The target is the enamine deaminase RidA (YjgF/YER057c/UK114 family) from Paraburkholderia.

Target sequence: MAHTTVDVGISRHIFKYSDALIIEPNQRWYITSGTPGMDKNGNLPDGIEAQARLAWGNILEGLEKAGMGPQNIVKVVSTLINKDDIQTYGRVRAEILGDVRPAFMLSVVNQMVNPRMLVEVEVFAAGK

Starting nanobody, numbered sequentially rather than by an antibody scheme: QVQLQESGGGLVQPGGSLRLSCAASGSTSDINNAGWYRQAPGKQREPVAISLGRRYTNYAEPVKGRFTISRDNAQNKVYLQMNSLKPEDTAVYYCWLIKYTDAVLSWGQGTQVTVSS

Modelled complex:
């Protein structure tokens, strides 16, 4: 097992994630840039649900090329621009991650590099 | 724009099987993300299965091991194979998808699945 979850008693009050993870030595690491819900032509679909699903699709494509999957994800950093999108984004992320419980960080900021970006996601993954 | 049409629903006895199909039409290619939702009478719409990227799939806990999502990008089709059906699987099933290019979240109109003896 590449990692061990650590329960501090906080995450259970917020969302389905782990308070912390311990990563075993000698892992391959896969780390993304901030990944938007952007298609291959550089277009951003309307709405948080579409952008969230596409952002995670882009992330999973990259993981697959690295020989990894969602079970390798140990940290997810999510950045939104609308506080009203948190619940919808959280549901989409949970649907995609299933039983995987990485460490999470989510923040709401004023704007991203492209003002039409509603979400960007950064993923850290570890495995053999 | 992509338009979606579900088919393959119907009435089936408990323990039976159905295969739902979702045909995408219009200017479609390279389906990136697709999935199925369902809505039972008096309940909120809930996720059933997703297919992301080339090979990743995931399932809601109540259907895990019984349902299989698949897709045929060449024919622009998404499928849901439903085995060992139970009365609680009774719902309208909706497909959705997003393409890699000219991305728009598209939803189908739904197909009724009824599991009853």
């Amino acid at each position: 097992m590449a990692h061990t979850t650590v329960d501090v008693g906080i995450s259970r009050h917020i969302f389905k994630y782990s308070d912390a993870l311990i990563i075993e030595p000698n892992q391959r690491w896969y780390i993304t840039s901030g990944t938007p819900g952007m298609d291959k032509n550089g277009n951003l679909p309307d709405g948080i649900e579409a952008q969230a699903r596409l952002a995670w699709g882009n992330i999973l494509e990259g993981l697959e090329k690295a020989g990894m999957g969602p079970q390798n994800i140990v940290k997810v950093v999510s950045t939104l621009i609308n506080k009203d999108d948190i619940q919808t984004y959280g549901r989409v992320r949970a649907e995609i991650l299933g039983d995987v419980r990485p460490a999470f960080m989510l923040s709401v900021v004023n704007q991203m590099v492209n003002p039409r970006m509603l979400v960007e996601v950064e993923v850290f993954a570890a495995g053999k | 724009q992509v338009q979606l049409q579900e088919s393959g629903g119907g009435l089936v006895q408990p323990g039976g099987s159905l295969r739902l199909s979702c045909a995408a039409s219009g200017s479609t290619s390279d389906i990136n993300n697709a999935g199925w939702y369902r809505q039972a009478p008096g309940k909120q719409r809930e996720p059933v299965a997703i297919s992301l990227g080339r090979r990743y799939t995931n399932y809601a806990e109540p259907v895990k091991g019984r349902f299989t999502i698949s897709r045929d990008n060449a024919q622009n089709k998404v499928y849901l194979q439903m085995n060992s059906l139970k009365p609680e699987d009774t719902a309208v099933y909706y497909c959705w998808l997003i393409k890699y290019t000219d991305a728009v979240l598209s939803w189908g109109q739904g197909t009724q699945v009824t599991v009853s003896s």

Every structure and binding outcome here is a computed prediction, and none has been measured in an assay.

The first mutant is G53A+T101R. The binder's Gly53, in CDR2, only grazes target Glu64, while Thr101, in CDR3, rests against target Asn41. The pair is predicted to improve binding and becomes the incumbent, the design on which further mutants are built and judged. Ala53 meets target Leu60 and Glu61, and Arg101 keeps the Asn41 contact. Nearby, binder Leu52 gains target Trp56, while binder Ile50 loses target Glu95. The added methyl may fill a small gap against the helix, but this mutant alone cannot apportion the credit.

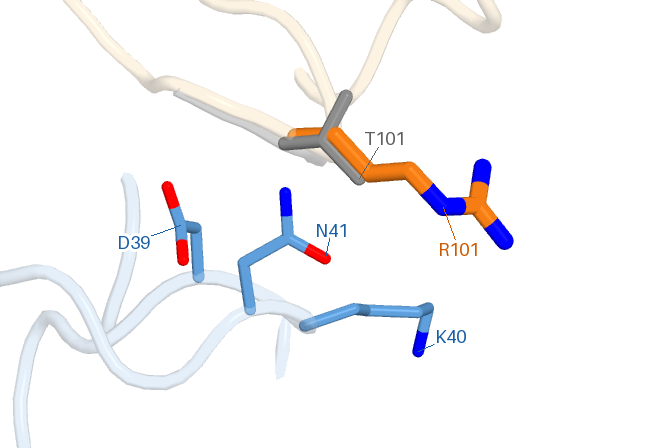
T101R beside target Asp39, Lys40 and Asn41, with the old side chain in gray, the new one in orange and the target's residues in blue. The close-ups each come from a single predicted structure, whose polar contacts are dashed; the text follows the consensus of the predictions, so the two can differ.

Next comes R55K, at a CDR2 arginine whose backbone hydrogen-bonds to target Glu64. Predicted affinity is essentially unchanged, so Arg55 stays. The lysine keeps that bond and also leans on Glu64, and binder Ile50 regains target Glu95. A main-chain bond presumably cares little which long, basic side chain is attached.

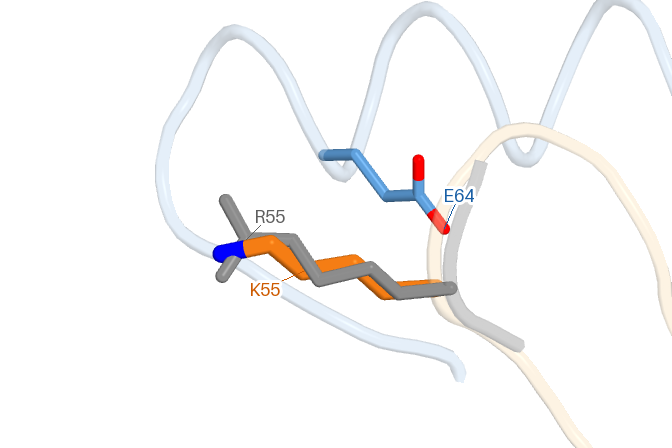
R55K shown with target Glu64.

L52M changes a CDR2 leucine lying against target Trp56, Leu60 and Ile96. This mutation is expected to enhance affinity and is carried forward. Methionine touches the same residues, so the contacts alone do not explain the gain. Its unbranched, flexible chain may simply conform better to this hydrophobic patch.

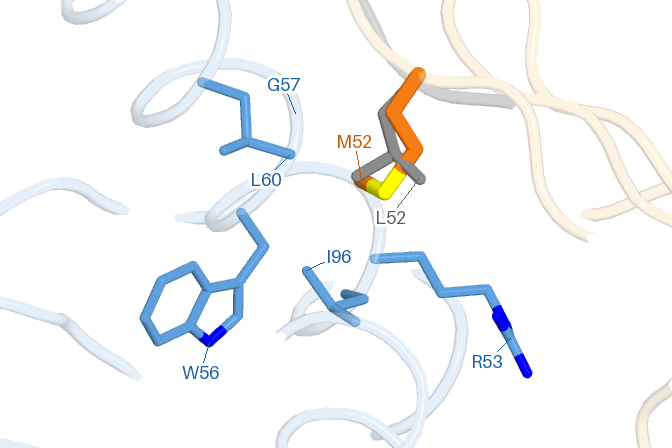
L52M among target Arg53, Trp56, Gly57, Leu60 and Ile96.

R101T restores the original threonine where the incumbent's arginine touches target Lys40 and Asn41. It makes no appreciable difference to predicted binding, and Arg101 is retained. Threonine reaches only Asn41. Since the arginine is dispensable here, the first mutant's gain probably came from Ala53.

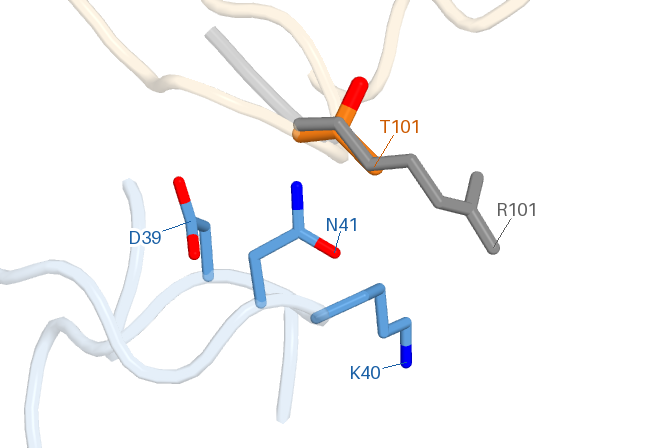
R101T next to target Asp39, Lys40 and Asn41.

With A53Y, an aromatic ring replaces the binder's methyl group, which now sits against target Leu60 and Glu64. The change is predicted to impair binding, and alanine stays. Tyr53 contacts target Leu60, Glu61 and Glu64, but the backbones of binder Arg54, Arg55 and Tyr56 all lose their hydrogen bonds to Glu64. The ring seems to prop the loop away from the helix, costing more than the extra packing returns.

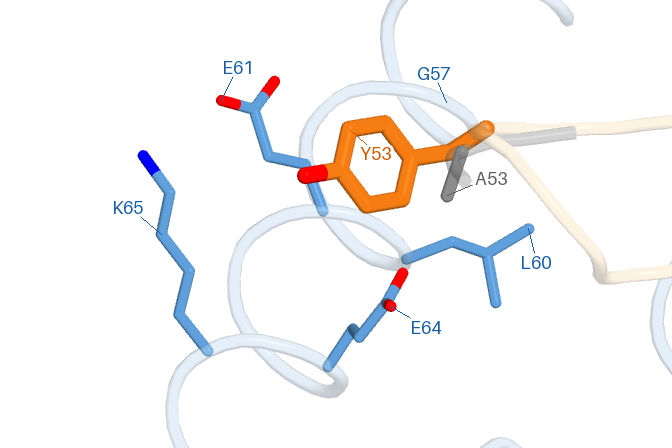
A53Y with target Gly57, Leu60, Glu61, Glu64 and Lys65.

A53Y+L105V again replaces the alanine beside target Leu60 and Glu64, and also shortens a CDR3 leucine that lies on target Glu49 and Ala50. Together they are expected to reduce affinity sharply, and neither is kept. The binder cannot be placed reliably, so there are no new contacts to read. Because the loss exceeds that of A53Y alone, valine probably does additional harm in this background, perhaps by falling short of the surface that leucine reaches.

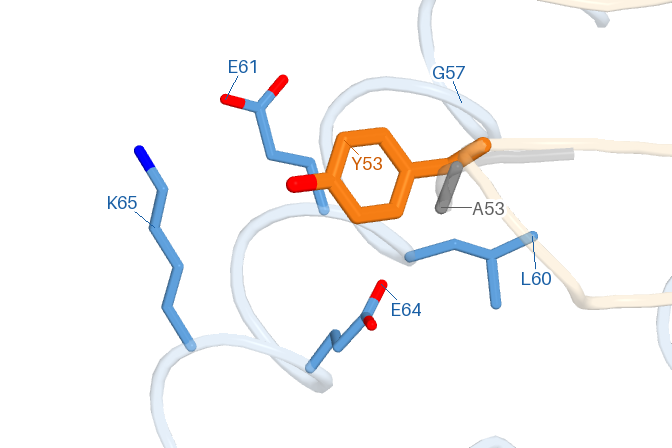
The A53Y mutation of this pair, with target Gly57, Leu60, Glu61, Glu64 and Lys65.

In CDR1, N32F replaces an asparagine that makes only glancing contact with target Leu54 and Asn58. Binding is predicted to improve, and Phe32 joins the incumbent. The ring spreads across target Leu54, Gly57, Asn58 and Glu61. A glycine leaves a shallow hollow on a helix face, and a flat, nonpolar ring probably covers this one better than a small amide can.

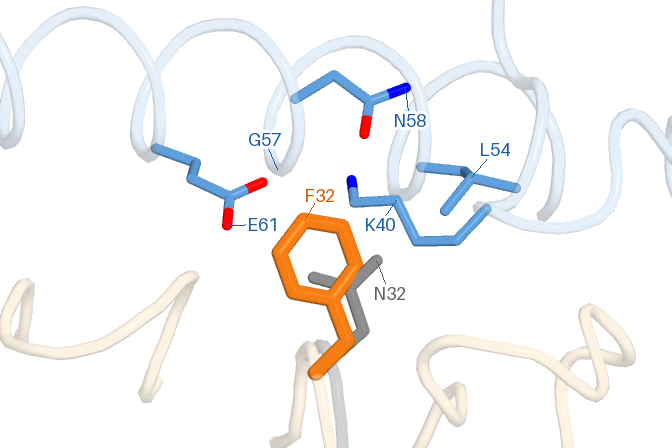
N32F alongside target Lys40, Leu54, Gly57, Asn58 and Glu61.

F32T+N33T alters both that ring, with its contacts on target Leu54, Gly57, Asn58 and Glu61, and binder Asn33, which hydrogen-bonds to the backbone of target Arg53. A large reduction in affinity is expected, and the incumbent stands. No dependable binding mode emerges. Threonine is plausibly too small to cover the helix at 32 and too short to make the bond at 33, though the effects cannot be separated.

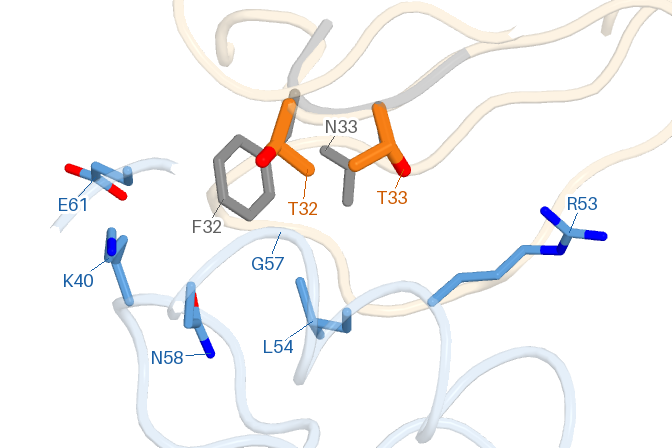
F32T+N33T with target Lys40, Arg53, Leu54, Gly57, Asn58 and Glu61.

M52E returns to the binder methionine that contacts target Trp56, Leu60 and Ile96. It is predicted to impair binding severely and is dropped. The geometry of the complex becomes uncertain, but the chemistry suggests a reason. Glutamate has roughly methionine's reach, yet its carboxylate would have to shed water against a hydrophobic patch that offers little in return.

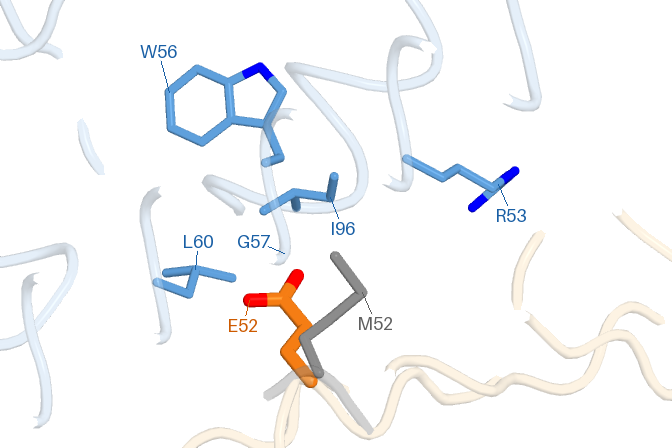
M52E laid onto the incumbent's pose, with target Arg53, Trp56, Gly57, Leu60 and Ile96.

I50F exchanges a CDR2 isoleucine resting on target Glu95 and Ile96. The swap is expected to reduce affinity, so isoleucine remains. Phenylalanine has the same partners, which leaves no clear explanation in the contacts. The space may suit a compact aliphatic group better than a rigid ring.

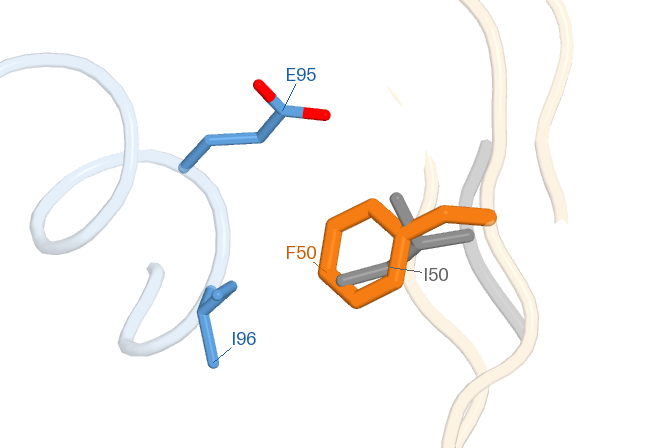
I50F beside target Glu95 and Ile96.

W96N+A103N changes both sides of CDR3. Binder Trp96 lies against target Arg53, while binder Ala103 touches target Asp39 and hydrogen-bonds to it through the main chain. The prediction is for greatly impaired binding, and the pair is discarded. Asn96 hardly reaches Arg53. Asn103 contacts target Asp39 and Pro45, with a side-chain hydrogen bond to Asp39 replacing the backbone one. Binder Tyr100 also loses its main-chain bond to target Lys40, and binder Arg101 no longer packs against target Asn41. Removing an aromatic face from the arginine could be costly, as could shifting the loop tip, and neither mutation can be blamed alone.

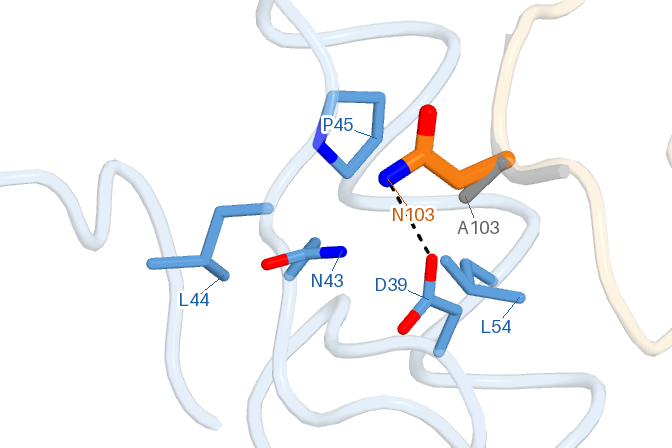
A103N among target Asp39, Asn43, Leu44, Pro45 and Leu54.

Y56E replaces a CDR2 tyrosine that nestles against target Leu60, Pro70 and Ile96. Its hydroxyl bonds to the Ile96 backbone, and its own backbone to target Glu64. Affinity is expected to fall steeply, so the tyrosine is kept. The mutant has no well-defined placement on the target. Glutamate would presumably forfeit both the ring's packing and the hydroxyl's bond, while bringing charge to a nonpolar surface.

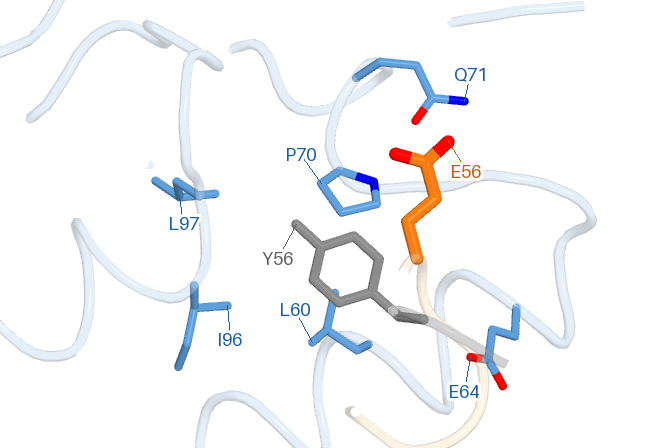
Y56E superimposed on the incumbent's pose, with target Leu60, Glu64, Pro70, Gln71, Ile96 and Leu97.

R101Y revisits the binder arginine, which now touches target Lys40 and Asn41 and hydrogen-bonds to the latter. Predicted binding holds about level, leaving the incumbent in place. Tyrosine touches both residues without making the bond. With threonine, arginine and tyrosine all faring alike, the identity of this side chain seems to matter little.

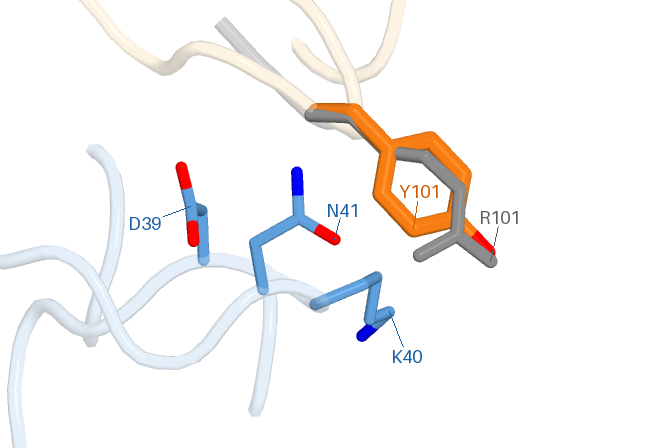
R101Y near target Asp39, Lys40 and Asn41.

Y56D puts aspartate in place of the binder tyrosine that covers target Leu60, Pro70 and Ile96 and bonds to Glu64 and Ile96. This is predicted to impair binding heavily and is not adopted. The modelled complex is too uncertain to give contacts. Aspartate has glutamate's charge with even less reach, so the cause is probably the same, although neither acid distinguishes losing the ring from gaining a charge.

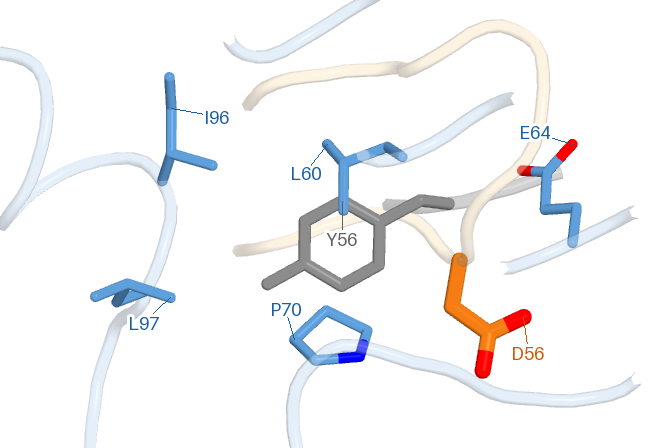
Y56D laid onto the incumbent's pose, with target Leu60, Glu64, Pro70, Ile96 and Leu97.

I50W+W96R changes binder Ile50, which sits on target Glu95 and Ile96, and binder Trp96, which sits on target Arg53. The combination is expected to reduce affinity greatly, and the incumbent is unchanged. No trustworthy arrangement of the chains results. Tryptophan may crowd position 50, as phenylalanine perhaps does, and Arg96 would bring a positive charge up to target Arg53. Either or both could be responsible.

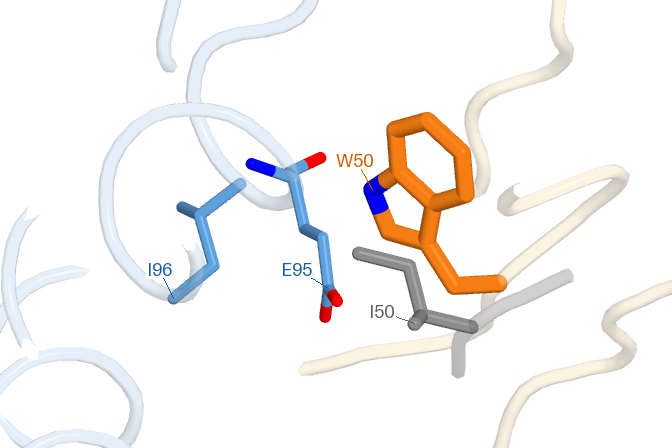
I50W with target Glu95 and Ile96.

The best design overall is N32F+L52M+G53A+T101R. It is predicted to bind far better than the starting nanobody, and its interface is modelled with confidence.

Final sequence: QVQLQESGGGLVQPGGSLRLSCAASGSTSDIFNAGWYRQAPGKQREPVAISMARRYTNYAEPVKGRFTISRDNAQNKVYLQMNSLKPEDTAVYYCWLIKYRDAVLSWGQGTQVTVSS

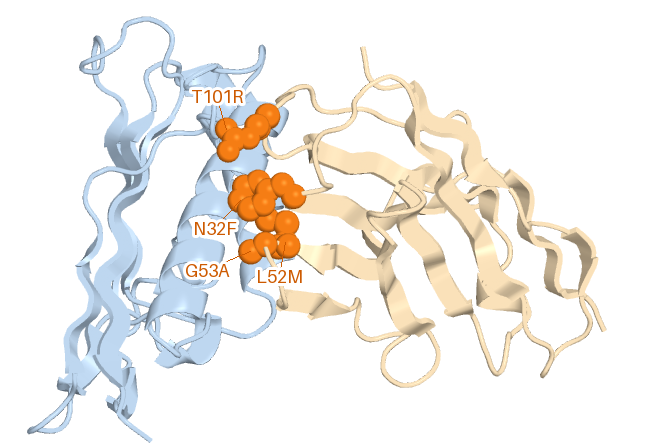
The whole final complex, with the target in pale blue, the binder in pale orange and the side chains that differ from the start as orange spheres.

Against this target, the predictions favor closely fitted nonpolar side chains on the helical surface. The binder does best with a flat aromatic at 32 over target Gly57, a flexible methionine at 52 against target Trp56, Leu60 and Ile96, and a tyrosine at 56 that offers both packing and a hydrogen bond. Position 53 appears to want alanine, large enough to touch the helix yet small enough to leave the CDR2 backbone bonded to target Glu64. Isoleucine is preferred at 50, and the paired mutants argue, less directly, for keeping Asn33, Trp96, Ala103 and Leu105. Binder Tyr37 and Asn58 supply further hydrogen bonds around target Glu95, though neither is varied. There is latitude at 101, and lysine serves as well as arginine at 55.

The predictions disfavor acidic residues at binder positions 52 and 56, and bulky rings at 50 and 53. An aromatic seems to pay where it covers an open stretch of helix, but not where it displaces a loop already held by backbone hydrogen bonds.